The target was UDP-3-O-acyl-N-acetylglucosamine deacetylase from Pseudomonadota.

Target sequence: MIKQRTLKRIVQATGVGLHTGKKVTLTLRPAPANTGVIYRRTDLNPPVDFPADAKSVRDTMLCTCLVNEHDVRISTVEHLNAALAGLGIDNIVIEVNAPEIPIMDGSAAPFVYLLLDAGYRRVELRQEICSH

Starting minibinder, 65 residues: QNRRDFDVELPGGRRLLLRLEVFREVQLSPTVTRKSYRMESVEIDAQGRPRYHESEITLDREEAN

The two are predicted to dock like this:
């Protein structure tokens, strides 16, 4: 039996984008087992998902971003990624209405608190075949 | 007690110490609560060097049904 973590609750916060200087709304959502960490830009139509895996990561002089196969990007993921790793969150969907995660205070602390406030729970792998 | 302390280990041998105080809480709907926090934090790097932050954060929390 494999036990993974996801959020108990949806939490939403607003901050400023480092690169755009505009208001960015960040929403953190629970997700099923084996989802992993998915970033989603909802400002695009259709929305674009970015799995947070090593192959997608690009470090620049200004920030860390995730890039998909069409060179679409989401920027400033480093602090939220650190918070997720620090709290051991396995499954989450992270939505933003902008090409970047809000900078907040420039540290992982606001994101750690968002995750703690949402709370988290274990998610077990669902048995695919059930006897009725 | 509106004050809460947290000690969290971050990747790369860093630690984060948080102190939070709720200074505003509003029920926006039966399932959505808006809370505002005054936050003090210390991030300690792998070499033990501290970096201090102070900020405020407002969040909306929705109970998952």
């Amino acid at each position: 039996m494999i036990k993974q973590r996801t959020l108990k609750r949806i939490v939403q916060a607003t901050g400023v984008g480092l690169h755009t200087g505009k208001k960015v709304t960040l929403t953190l959502r629970p997700a099923p087992a084996n989802t992993g960490v998915i970033y989603r830009r909802t400002d695009l139509n259709p929305p674009v998902d970015f799995p947070a895996d090593a192959k997608s990561v690009r470090d620049t002089m200004l920030c860390t971003c995730l890039v998909n196969e069409h060179d679409v990007r989401i920027s400033t993921v480093e602090h939220l990624n650190a918070a997720l790793a620090g709290l051991g969150i396995d499954n989450i969907v992270i939505e933003v209405n902008a090409p970047e995660i809000p900078i907040m205070d420039g540290s992982a602390a606001p994101f750690v608190y968002l995750l703690l406030d949402a709370g988290y729970r274990r998610v077990e792998l669902r048995q695919e075949i059930c006897s009725h | 007690q509106n004050r809460r302390d947290f000690d969290v280990e971050l990747p790369g041998g860093r630690r984060l110490l948080l102190r939070l105080e709720v200074f505003r809480e509003v029920q926006l709907s039966p399932t959505v609560t808006r809370k505002s926090y005054r936050m003090e934090s210390v991030e300690i790097d792998a070499q033990g060097r501290p970096r201090y932050h102070e900020s405020e954060i407002t969040l909306d929390r929705e109970e998952a049904n």

Every structure and binding outcome here was computed rather than measured.

The first mutant took on L18I, and the predicted result was essentially no change in binding. On the binder's second strand, isoleucine lay against target Ala109 and Val112 as leucine had, while binder Leu16 picked up target Ala108. This helical patch seemed to accept either aliphatic shape, and the starting design was retained.

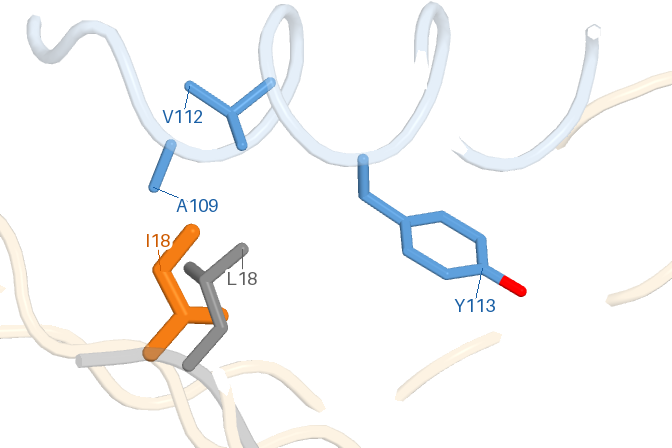
L18I beside target Ala109, Val112 and Tyr113, with the old side chain gray, the new one orange and target residues blue. These views use one predicted model apiece and draw its polar contacts as dashes; only those that persist from model to model count as bonds in the text.

With S55N, binding was expected to fall far below that of the starting design. Binder Ser55, on the fourth strand, had only grazed target Asp105. The mutant could not be placed reliably on the target, so a lack of room for asparagine remained a guess.

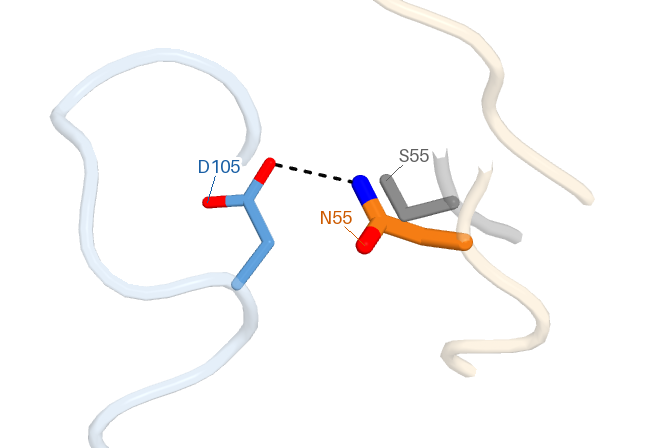
S55N beside target Asp105.

Swapping in F6Y gave a stronger predicted binder, which became the best design so far. On the binder's first strand, Phe6 had rested against target Tyr113 and Leu116, whereas tyrosine kept only Leu116. The added hydroxyl made the ring more polar, but the contacts did not explain the gain.

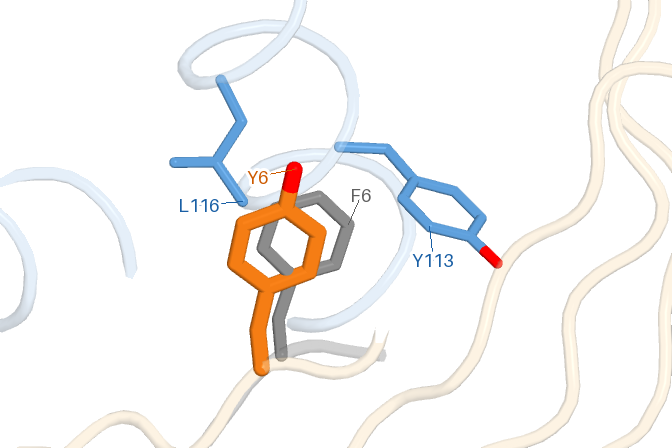
F6Y with target Tyr113 and Leu116.

According to the prediction, the M39L mutant bound worse than the best design so far. Met39, on the binder's third strand, had touched target Ala109, Pro110 and Tyr113. Leucine missed Tyr113, and binder Val8 lost target Gly86. In this background, the shorter side chain may have lacked the reach to cover the patch.

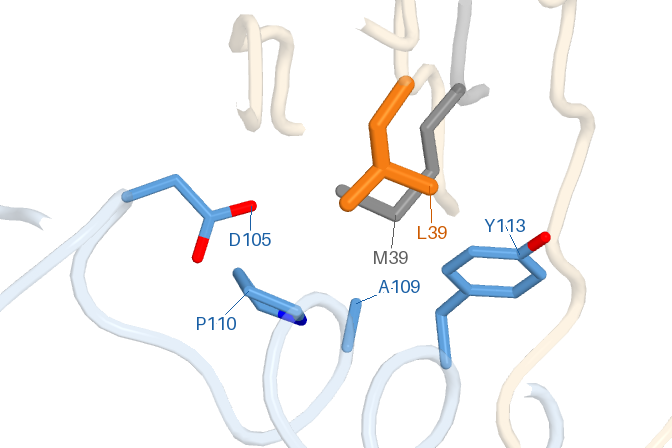
M39L among target Asp105, Ala109, Pro110 and Tyr113.

Against the best design so far, T58Q lost on predicted affinity. Binder Thr58, on the fourth strand, had brushed target Gln12 and Ala13, and glutamine added only a faint touch on Thr14. Binder Tyr6 regained target Tyr113, and binder Val8 traded target Gly86 for Val112. These shifts offered no clear cause, though threonine's preference for strands may have mattered.

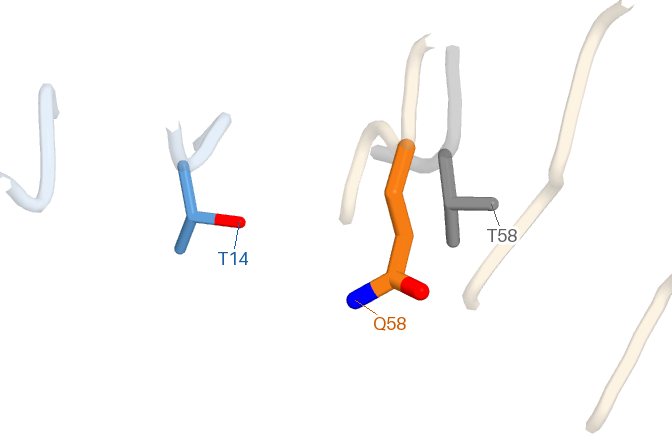
T58Q near target Thr14.

With R61Y in place, modelled binding was far worse. Arg61, on the binder's fourth strand, had lain against target Arg9, Val11 and Asp117, forming a salt bridge to Asp117 despite the like charge of Arg9. Tyrosine merely skimmed target Tyr113 and Asp117. Although binder Tyr6 gained target Tyr113, binder Lys35 and Leu59 lost their links to Asp117, and binder Glu62 lost its backbone hydrogen bond to target Ile10. The arginine appeared to anchor this whole region.

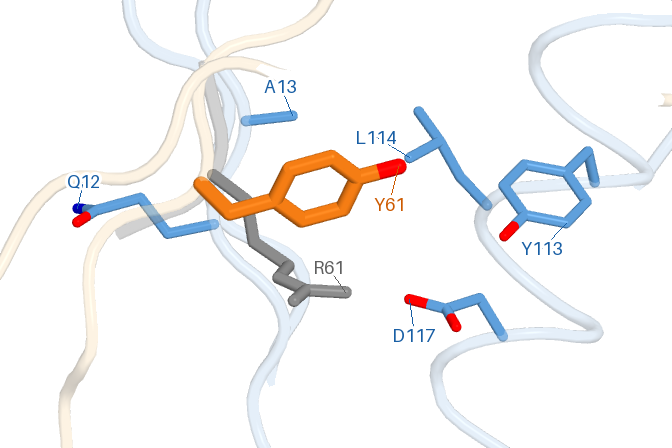
R61Y, with the old binder laid onto the new pose, near target Gln12, Ala13, Tyr113, Leu114 and Asp117.

When the binder took on S41K, the result was a large predicted loss of binding. Its third-strand Ser41 had sat lightly against target Asp105 and Ala109, and the mutant yielded no trustworthy complex. Lysine could in principle pair with the aspartate, but may have been too long for the space.

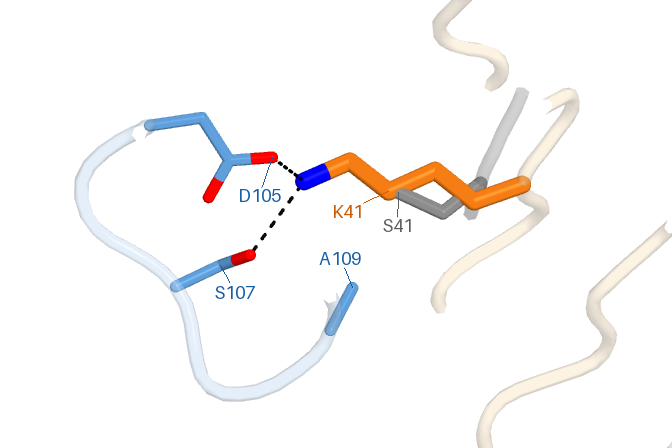
S41K near target Asp105, Ser107 and Ala109.

Once M39F was introduced, binding was expected to drop sharply relative to the best design so far. Binder Met39 had fitted against target Ala109, Pro110 and Tyr113, whereas the phenylalanine mutant had no dependable placement. A rigid ring perhaps could not settle where a flexible chain had.

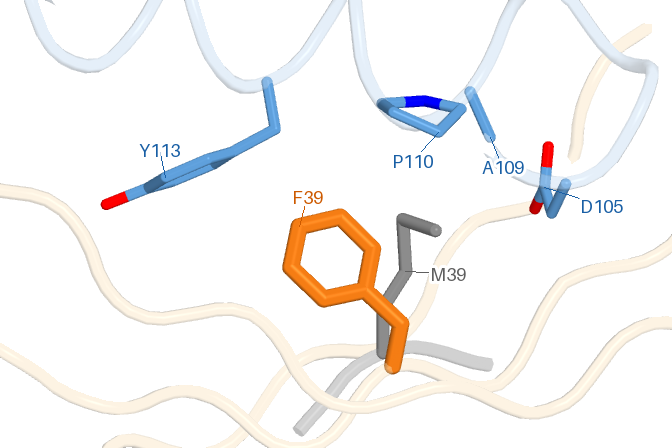
M39F among target Asp105, Ala109, Pro110 and Tyr113.

Swapping in E43Y left a far weaker predicted binder. Glu43, on the binder's third strand, had made only glancing contact with target Ser107 and Ala108. The mutant's position on the target was uncertain, leaving open whether lost charge or added bulk was responsible.

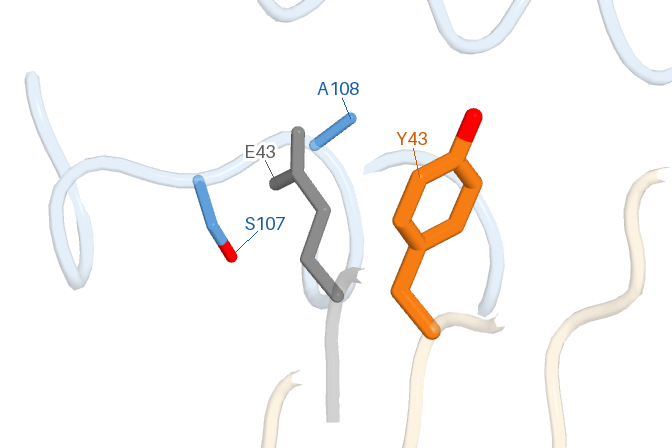
E43Y beside target Ser107 and Ala108.

The prediction had L18R binding far worse than the best design so far. Binder Leu18 touched target Val112 in this background, and arginine reached Ala109 as well. The cost of holding a charge against these nonpolar side chains probably outweighed the extra contact.

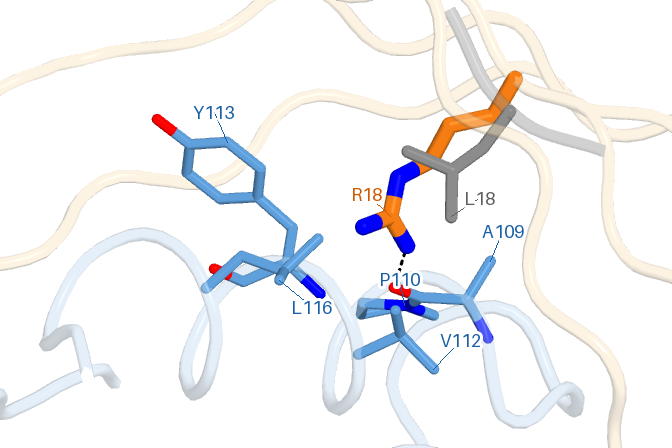
L18R with target Ala109, Pro110, Val112, Tyr113 and Leu116.

Compared with the best design so far, L18F lost on computed affinity. The ring extended beyond target Val112 to Ala109 and Tyr113, while binder Tyr6 gained target Tyr113 and binder Leu16 gained target Ala108. However, target Asp117 lost its salt bridge to binder Lys35 and its hydrogen bond to binder Tyr37, and binder Arg61 left target Val11. Extra bulk here seemed to disturb contacts farther along the interface.

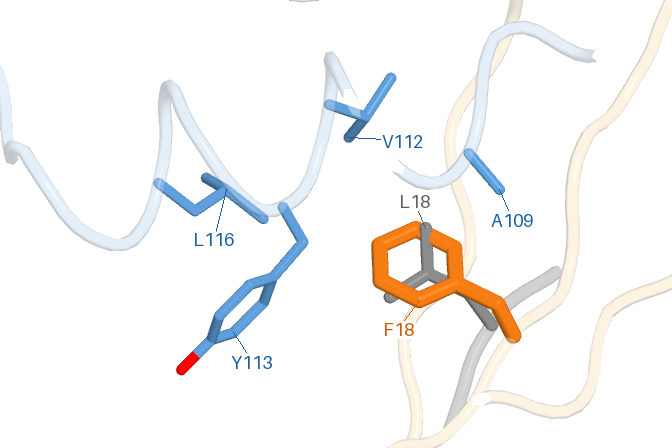
L18F with target Ala109, Val112, Tyr113 and Leu116.

With A64V in place, the binder was predicted to bind better, and the swap was carried forward alongside F6Y. Ala64, in the binder's terminal loop, had scarcely reached target Lys8 and Arg9. Valine settled against target Ile10, plausibly adding hydrophobic support beside the backbone pairing of the two proteins.

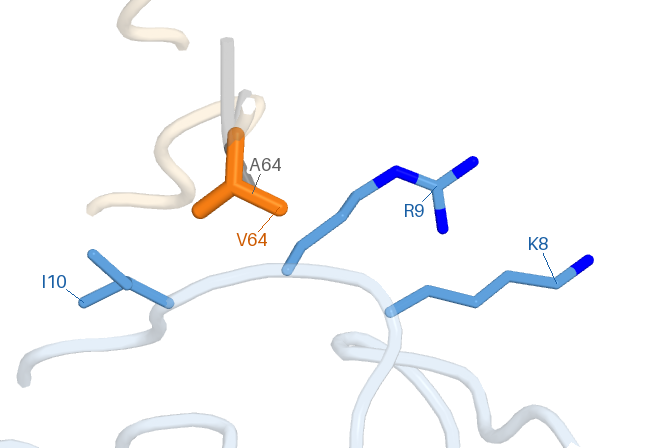
A64V beside target Lys8, Arg9 and Ile10.

Giving the binder R61K resulted in a steep loss of predicted binding. Binder Arg61 had spanned target Arg9, Val11 and Asp117, but no reliable arrangement emerged with lysine. Positive charge alone was apparently insufficient. Together with the tyrosine result, this suggested a need for arginine's reach and its broad, hydrogen-bonding guanidinium group.

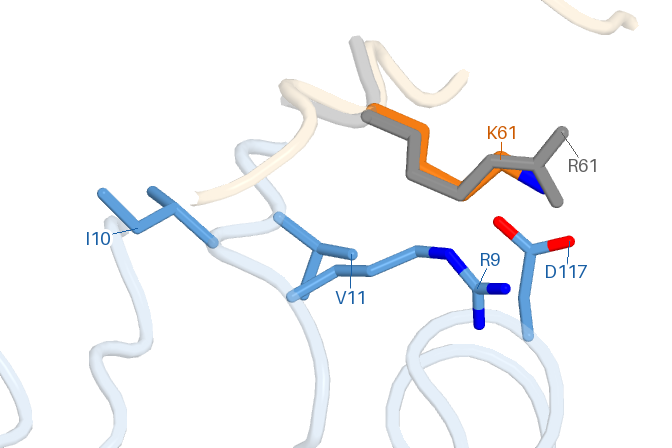
R61K with target Arg9, Ile10, Val11 and Asp117.

Once L20A was made, binding was expected to increase over the best design so far, and the swap was kept. On the binder's second strand, alanine still touched target Tyr113 as leucine had. Binder Tyr6 and Leu18 now reached that ring too, although Leu18 gave up target Ala109. Trimming the side chain may have let its neighbours close around Tyr113.

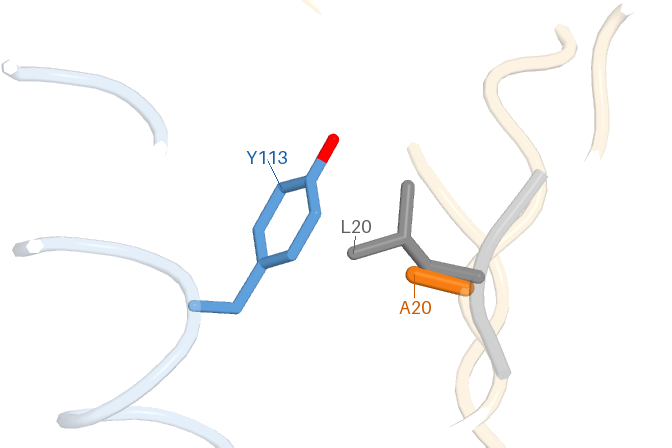
L20A beside target Tyr113.

With K35L swapped in, predicted binding ended up about level with the best design so far, and lysine was retained. Lys35, on the binder's third strand, had formed a salt bridge with target Asp117. Leucine hardly reached the aspartate, and binder Arg61 sat less snugly against it. The lysine's bridge appeared dispensable, perhaps because the arginine's remained.

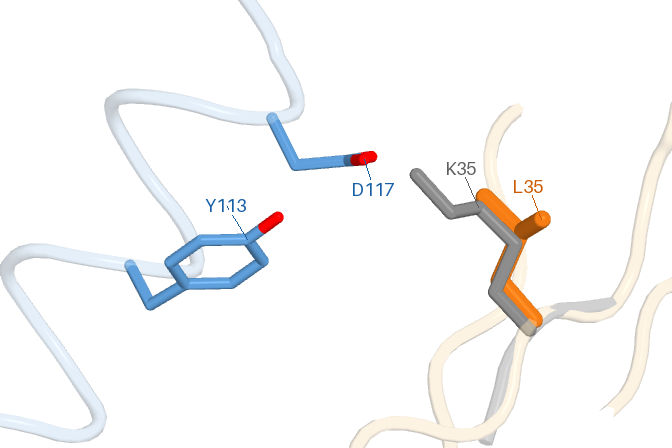
K35L near target Tyr113 and Asp117.

According to the prediction, M39L in this newer background bound better than the best design so far, and it was carried forward. This time binder Leu39 preserved methionine's contacts with target Ala109, Pro110 and Tyr113. Repacking around Tyr113 after L20A may have brought the ring within leucine's reach, but A64V had also arrived since the earlier attempt, and no mutant separated their roles in the reversal.

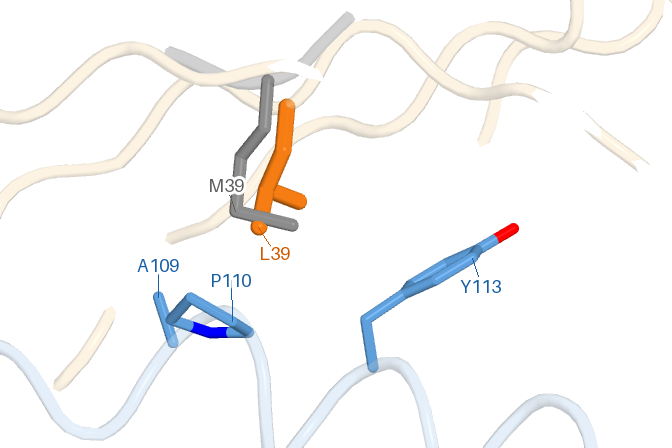
M39L among target Ala109, Pro110 and Tyr113.

Against the best design so far, L10Y lost heavily on predicted affinity. Leu10, on the binder's first strand, had lightly brushed target Ala82, Gly86, Ala108 and Val112. Tyrosine pressed against Gly86, and binder Ile57 gained target Met104, but binder Pro11 came away from target Ala82 and Ala85, and binder Leu39 from target Ala109. The larger ring may have propped this edge of the binder off the target.

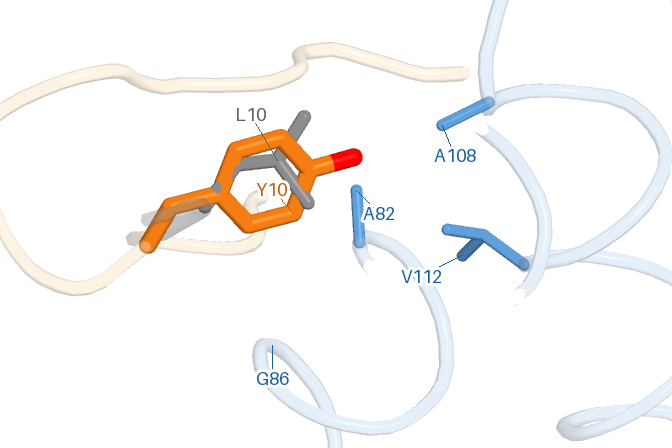
L10Y among target Ala82, Gly86, Ala108 and Val112.

The best design overall carried F6Y, L20A, M39L and A64V. It was predicted to bind far better than the start, and its interface was modelled with confidence.

Final sequence: QNRRDYDVELPGGRRLLLRAEVFREVQLSPTVTRKSYRLESVEIDAQGRPRYHESEITLDREEVN

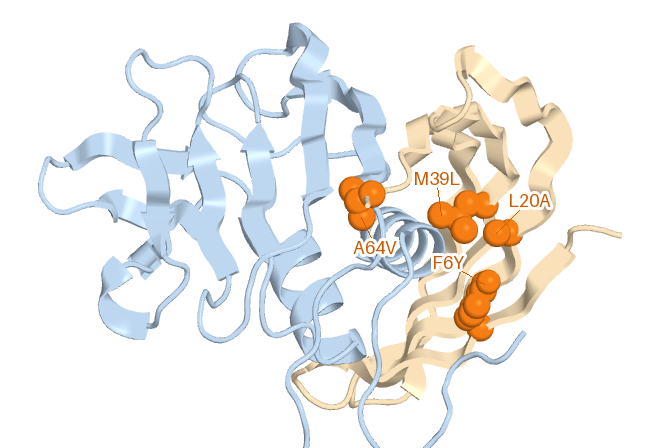
The whole final complex, with the target pale blue, the binder pale orange and the side chains that differ from the start as orange spheres.

The predictions favored a largely nonpolar sheet face over the target helix bearing Ala109, Pro110, Val112 and Tyr113. On the binder, that meant tyrosine at position 6, leucine or isoleucine at 18, a small alanine at 20 and a medium-sized hydrophobic side chain at 39, where leucine beat methionine only with Ala20 and Val64 present. Binder Val8, Pro11, Leu16, Tyr37, His53, Ile57 and Leu59 filled out the contact surface but were never varied.

They also favored arginine at binder position 61, bridging to target Asp117, and valine at 64 against target Ile10. Nearby, binder Asp60 and Glu62 paired through the backbone with target Gln12 and Ile10, and binder Glu63 bridged to target Arg9, while the charge on binder Lys35 seemed optional. The changes to avoid, by these predictions, were lysine or tyrosine at binder position 61, arginine at 18, aromatic rings at 10, 18 or 39, and larger side chains in place of Ser41, Glu43, Ser55 or Thr58, where light contact was no sign of room to grow.